# Fitting a helical minibinder to ribosomal protein L23a

How does a small helical protein hold on to a surface that is mostly grease, with backbone groups and charged side chains around the rim? This site on ribosomal protein L23a, from Boreoeutheria, poses that problem: nonpolar atoms favor burial, while polar atoms pay for leaving water unless they find a partner.

Target: MKKIEDNTLVFIVDVKANKHQIKQAVKKKKLYDIDVAKVNTLIRPNGEKKAYVRLAPDYDAFDVANKIGII

Starting 91-residue binder: SEAALIDALMDAMEAADVRTEAGRDAIERAFDRLVASVTSADEYKSRLRSLYREYRRRAPSYSPAQRERARRNMKYVLSIIIFQIALLESQ

Structure prediction before any mutation:
């Protein structure tokens, strides 16, 4: 099992999504004001693709969700 | 049903802690079930609004320690949903 660094999200993505698409998707959302430090992806033996997304230390998901009106 | 899956995810977020591998695994399993049928950004937003409504309903009853842990776990889940929405909207 990989050790998860601080401010790292791990989630399943479509196998067609690559790390460039993941980083660009949030970069294009300027209103989100999200600073992504690094993206890695890994295809697990079961065929799932997982994304490992490291965020800047000042990221607050509640602030972002509120800004974009989904909470 | 969606309500049952939201309850399961809320139960997991109350019992676990994303700072541990076991806690992340438990929360991820419940989250994956909640979003298993979701294929659009609008559906993710709807699931999030329902989840957040339940979170707000339960939160007044939390002790200070429970509130801190639940908020940490909710922040993690919310972050994942935000990224999934961004990915779907970029297609």
């Amino acid at each position: 099992m990989k050790k998860i660094e601080d401010n790292t999200l791990v989630f399943i993505v479509d196998v067609k999504a690559n790390k460039h698409q993941i980083k660009q998707a949030v970069k294009k959302k300027k209103l989100y004001d999200i600073d992504v430090a690094k993206v890695n992806t890994l295809i697990r033996p079961n065929g799932e693709k997982k994304a490992y997304v490291r965020l800047a230390p000042d990221y607050d998901a509640f602030d972002v969700a509120n800004k974009i009106g989904i909470i | 049903s969606e309500a049952a899956l939201i309850d399961a995810l809320m139960d997991a977020m109350e019992a676990a802690d994303v700072r541990t591998e076991a806690g992340r695994d438990a929360i991820e399993r419940a989250f994956d079930r909640l979003v298993a049928s979701v294929t659009s950004a609008d559906e993710y937003k709807s699931r999030l609004r329902s989840l957040y409504r339940e979170y707000r309903r339960r939160a007044p009853s939390y002790s200070p320690a429970q509130r801190e842990r639940a908020r940490r776990n909710m922040k993690y889940v919310l972050s994942i949903i935000i990224f999934q929405i961004a990915l779907l909207e970029s297609q």

None of these binders has been made or tested; all structures and outcomes are computed. Each variant is built from, and compared with, the best design so far. Residues are the binder's unless marked as the target's.

## Aspartate 25 to tyrosine, leucine 48 to glutamate

Predicted affinity decreases sharply, and no reliable pose emerges. Asp25 has no steady contact, but Leu48 rests on target Ile70 and Ile71, where a carboxylate probably fits poorly.

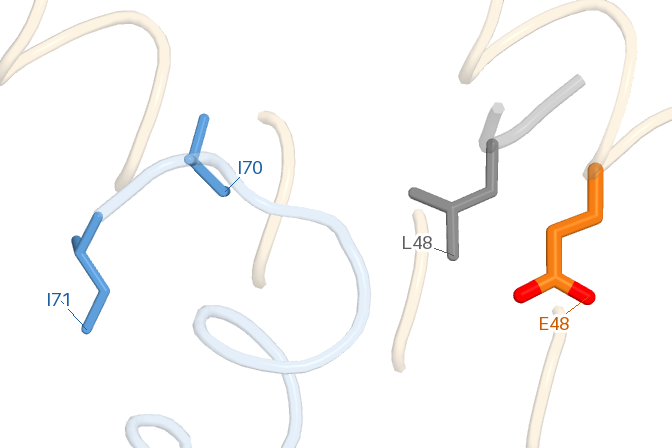
Leucine 48 to glutamate beside target Ile70 and Ile71, with the old side chain gray, the new orange and the target blue. Throughout, dashed lines are the polar contacts of just the one model drawn; only those that persist from model to model count as bonds in the text.

## Methionine 74 to tyrosine, alanine 86 to tryptophan

This variant scores far below the start and cannot be placed with confidence. Met74 touches target Phe62, and Ala86 sits against target Ala25 and Val26, which may leave no room for an indole.

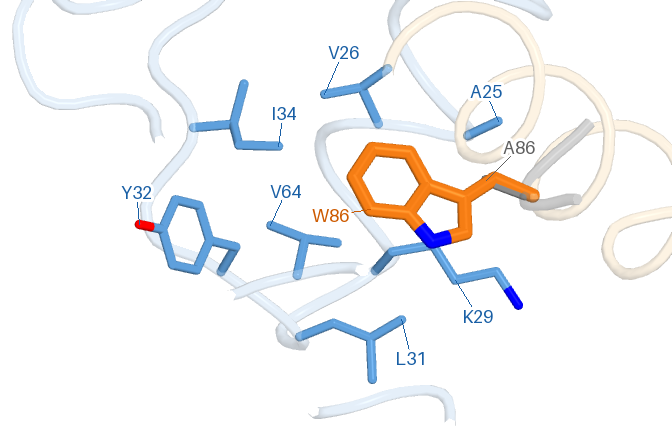
Alanine 86 to tryptophan near target Ala25, Val26 and Tyr32.

## Tyrosine 52 to aspartate, leucine 87 to lysine

Predicted binding is weaker, and the pose shifts. Asp52 keeps target Ile71 but loses target Phe62, while Lys87 leaves target Ile22 and only grazes target Lys29. Trading nonpolar surface for charge is the likely cost.

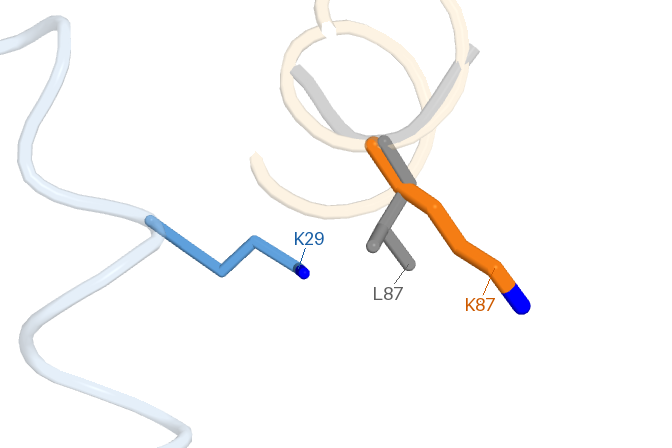
Leucine 87 to lysine near target Lys29, with the old binder overlaid on the new pose.

## Serine 79 to aspartate, isoleucine 85 to lysine

The modelled interface deteriorates badly, leaving no trustworthy pose. Ser79 nestles against target Leu9 and hydrogen-bonds to target Tyr59, a spot where charge may be hard to bury. Ile85 only brushes target Tyr32 and Ile70.

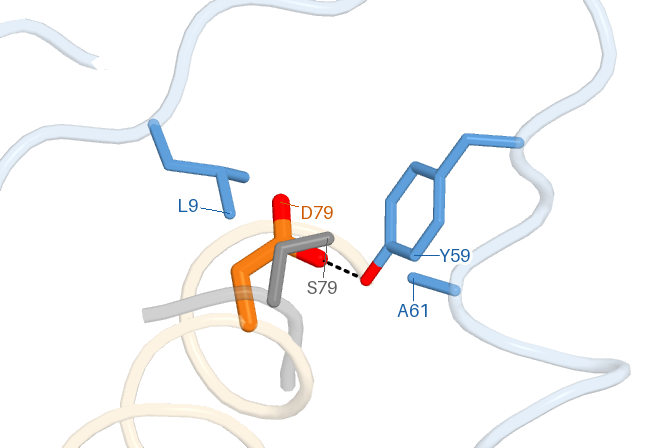
Serine 79 to aspartate among target Leu9, Tyr59 and Ala61.

## Tyrosine 76 to phenylalanine, glutamine 84 to leucine

The pair is far inferior by the score. Phe76 loses the hydrogen bond to the backbone of target Val10 and most of its contact with target Leu9. Leu84 still meets target Phe11 but cannot bond to the backbone of target Ile12. This strand seems to need polar partners.

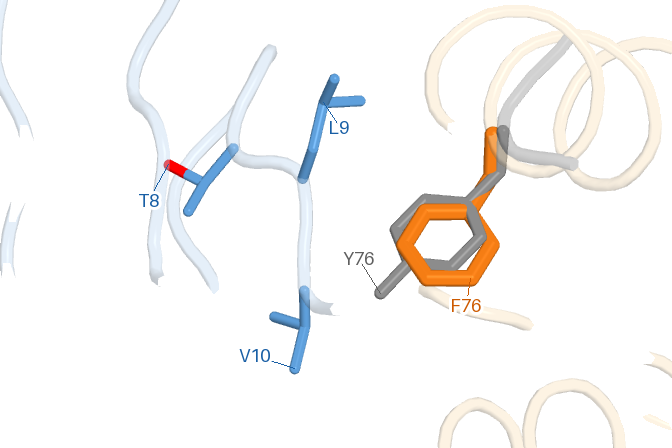
Tyrosine 76 to phenylalanine beside target Thr8, Leu9 and Val10.

## Phenylalanine 83 to histidine, glutamate 89 to asparagine

Predicted affinity falls steeply, with no dependable pose. Phe83 fills a pocket lined by target Leu9, Phe11, Val26, Ile34, Val36, Val53 and Leu55, presumably a poor home for polar histidine. Asn89 also lacks the charge for Glu89's salt bridge with target Lys29.

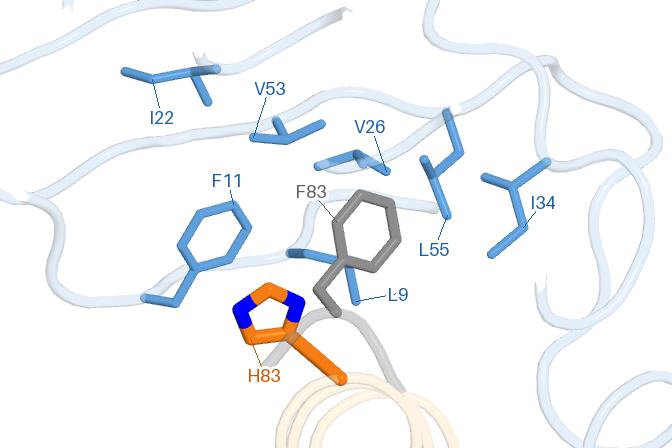
Phenylalanine 83 to histidine among target Leu9, Phe11, Val26 and Leu55.

## Methionine 74 to leucine, phenylalanine 83 to tryptophan

This variant scores below the start. Leu74 preserves the contact with target Phe62. Trp83 meets target Phe11, Ala25 and Val26 but loses target Leu9, Val53 and Leu55, suggesting that the larger ring seats poorly.

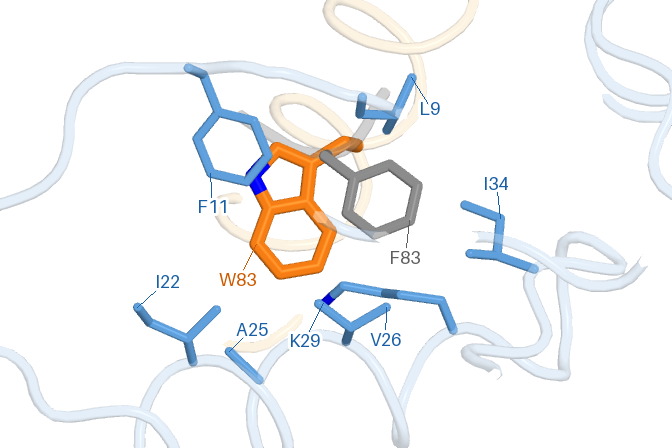
Phenylalanine 83 to tryptophan near target Phe11, Ala25 and Val26.

## Tyrosine 76 to serine, glutamine 84 to isoleucine

Predicted binding is much weaker, and the pose is uncertain. Serine is probably too short to reach the backbone of target Val10, and isoleucine's side chain cannot replace Gln84's hydrogen bond to target Ile12.

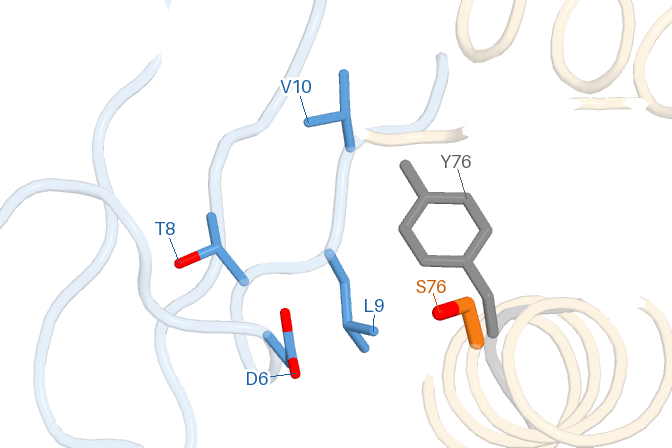
Tyrosine 76 to serine beside target Leu9 and Val10.

## Lysine 75 to tryptophan, glutamate 89 to tryptophan

The variant scores far below the start, without a credible pose. Lys75 lies on target Phe62, and Glu89 pairs with target Lys29. Rigid indoles may crowd either spot, and the salt bridge is no longer possible.

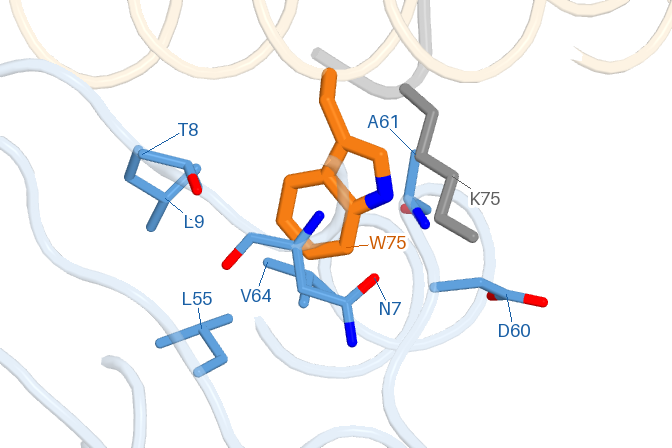
Lysine 75 to tryptophan near target Leu9, Asp60 and Ala61.

## Glutamate 28 to aspartate, isoleucine 80 to valine

With both side chains shortened, predicted affinity decreases. Asp28 loses the salt bridge to target Lys50, though Val80 keeps target Phe11 and adds target Leu9. Ser79 also loses its hydrogen bond to target Tyr59, so the cost may be spread out.

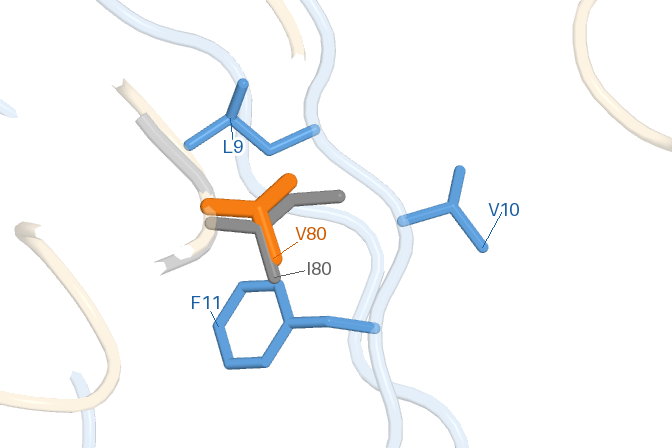
Isoleucine 80 to valine beside target Leu9, Val10 and Phe11.

## Arginine 49 to leucine, glutamate 89 to glutamine

Predicted binding is essentially unchanged, and the starting design stays. Leu49 gives up the hydrogen bond to the backbone of target Gly69 and only skims target Ile70. Gln89 swaps the salt bridge with target Lys29 for a hydrogen bond. Neither original interaction appears essential.

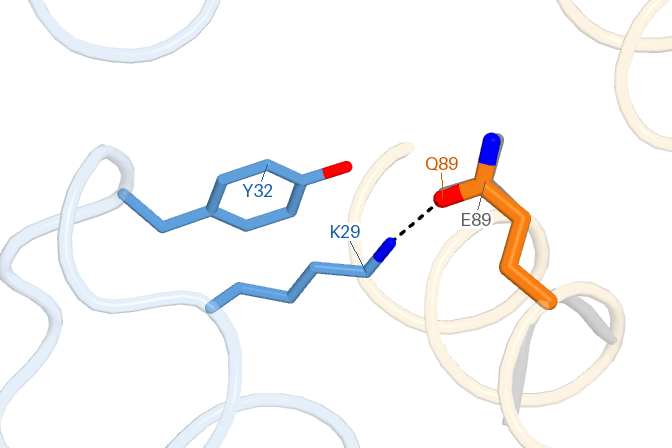
Glutamate 89 to glutamine near target Lys29 and Tyr32.

## Glutamate 28 to glutamine, lysine 75 to serine

The modelled interface improves, and both mutations are carried forward. Gln28 trades the salt bridge with target Lys50 for a hydrogen bond to the backbone of target Val10, which an amide can donate and a carboxylate cannot. Ser75 keeps target Phe62 with less bulk and no charge. Either change could be responsible.

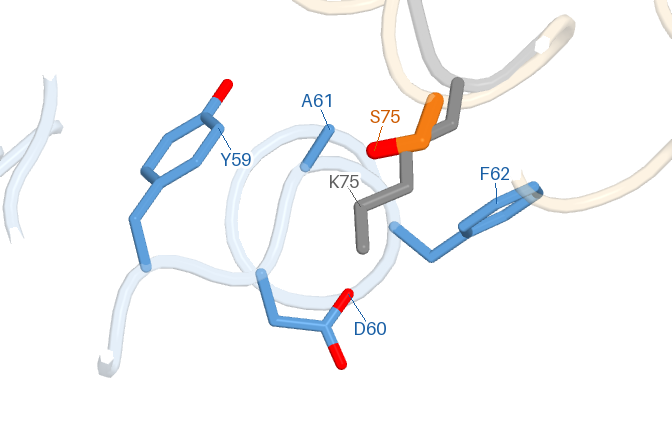
Lysine 75 to serine near target Tyr59, Asp60 and Phe62.

## Leucine 48 to methionine, isoleucine 81 to alanine

Predicted affinity increases, making this the best design so far. Met48 keeps target Ile70 but releases target Ile71, and Ala81 grazes target Ile70 where Ile81 has no steady contact. Leu78 now packs against target Ile70 too, so the pair may let that target loop settle closer.

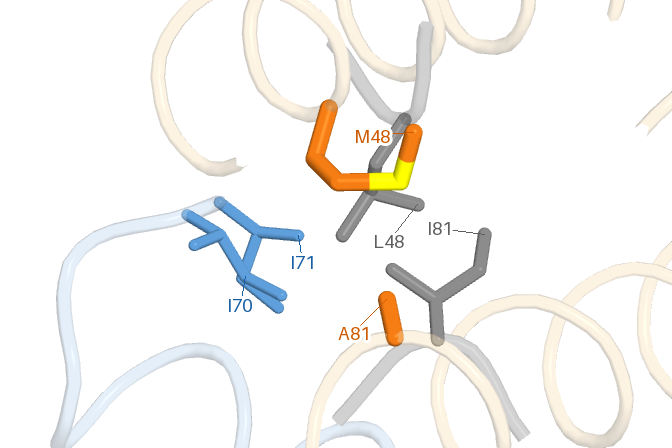
Leucine 48 to methionine and isoleucine 81 to alanine beside target Ile70 and Ile71.

## Serine 75 to tyrosine, phenylalanine 83 to tryptophan

This variant is much inferior by the score. Tyr75 spreads across target Tyr59 to Phe62 and gains a backbone hydrogen bond, but Trp83 again loses target Leu9 and Leu55. Added contact at the rim apparently cannot offset a poorer fit in the pocket.

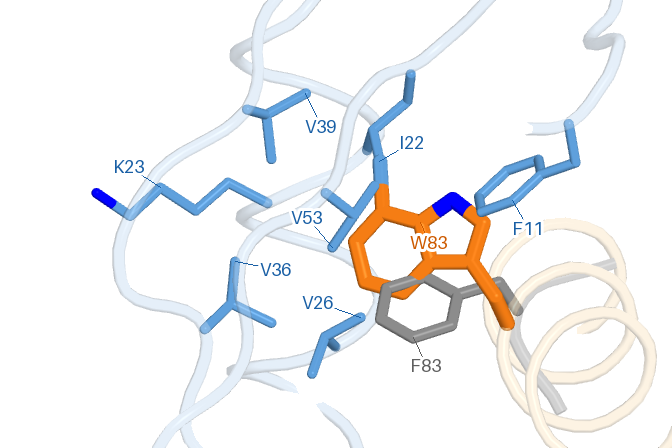
Phenylalanine 83 to tryptophan among target Phe11, Ile22, Val26 and Val53.

## Leucine 78 to serine, leucine 87 to tyrosine

The modelled interface deteriorates. Leu78 covers target Phe62, Ala65, Ile70 and Ile71, a patch that serine hardly reaches. Tyr87 moves from target Ile22 and Ala25 to target Asp14 and Ala17. Both changes probably sacrifice hydrophobic burial.

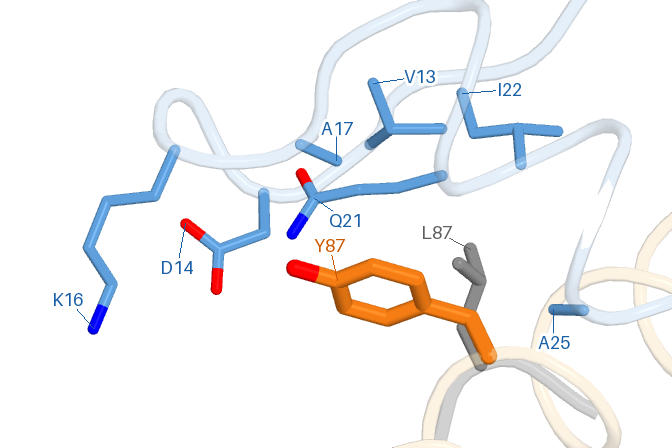
Leucine 87 to tyrosine near target Asp14, Ala17 and Ile22.

## Isoleucine 80 to alanine, isoleucine 85 to leucine

Here predicted affinity drops heavily. Ala80 no longer reaches target Leu9 and Phe11, while Leu85 brushes target Ile68 and Ile70 much as isoleucine does. Lost packing at position 80 is the likelier cause.

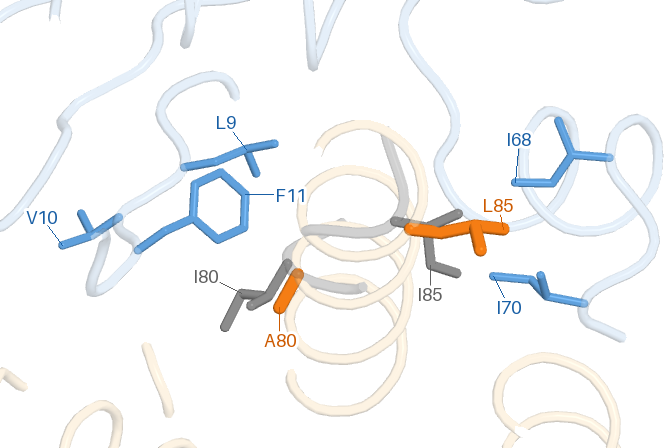
Isoleucine 80 to alanine and isoleucine 85 to leucine with target Leu9, Phe11, Ile68 and Ile70.

## Alanine 26 to arginine, phenylalanine 31 to leucine

Predicted binding is stronger, and both mutations are kept. Neither position touches the target steadily before or after, so direct contacts do not explain the gain. Their helix may adjust: Glu21 gains a salt bridge with target Lys50, and Gln28 now meets target Phe11 and bonds to the backbone of target Ile12.

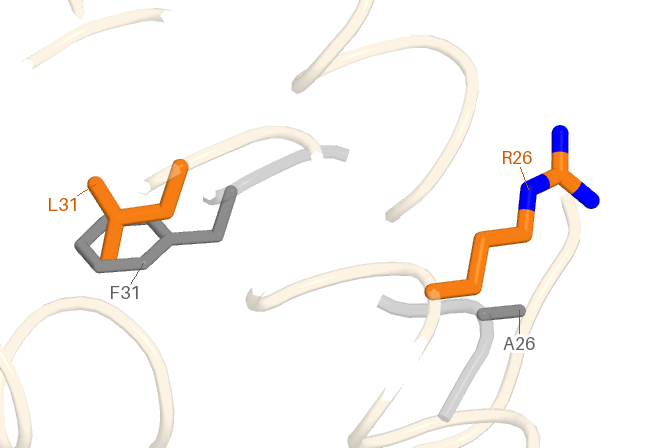
Alanine 26 to arginine and phenylalanine 31 to leucine, with no target residue close enough to draw.

## The resulting design

The best design overall carries Arg26, Gln28, Leu31, Met48, Ser75 and Ala81. It scores far above the start, with a confidently predicted interface.

Final sequence: SEAALIDALMDAMEAADVRTEAGRDRIQRALDRLVASVTSADEYKSRMRSLYREYRRRAPSYSPAQRERARRNMSYVLSIAIFQIALLESQ

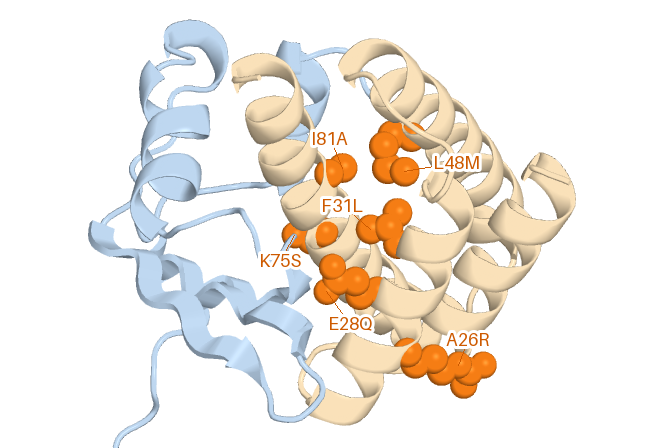
The final complex, with the target pale blue, the binder pale orange and the mutated side chains as orange spheres.

## What this target wants

The predictions favor a hydrophobic fourth helix centered on Phe83, in the pocket around target Leu9, Phe11 and Val26. Leu78, Ile80 and Leu87 supply aliphatic packing, as does the unvaried Ile82, while Met48 and Tyr52 cover target Ile70 and Ile71. Positions 75, 79 and 86 appear to suit small side chains.

Along the target strand from Val10 to Ile12, the models favor hydrogen-bonding side chains with reach: Tyr76, Gln28 and possibly Gln84. At the rim, Glu21, Asp25 and Glu89 pair with target Lys50, Arg44 and Lys29, although glutamine seems tolerable at 89.

Because mutations come in pairs, each single-position preference is an inference. Even so, the predictions argue against charge on the nonpolar patches, histidine or tryptophan at 83, large rings at 75 or 86, and trimming away the hydrophobic side chains at 78 and 80.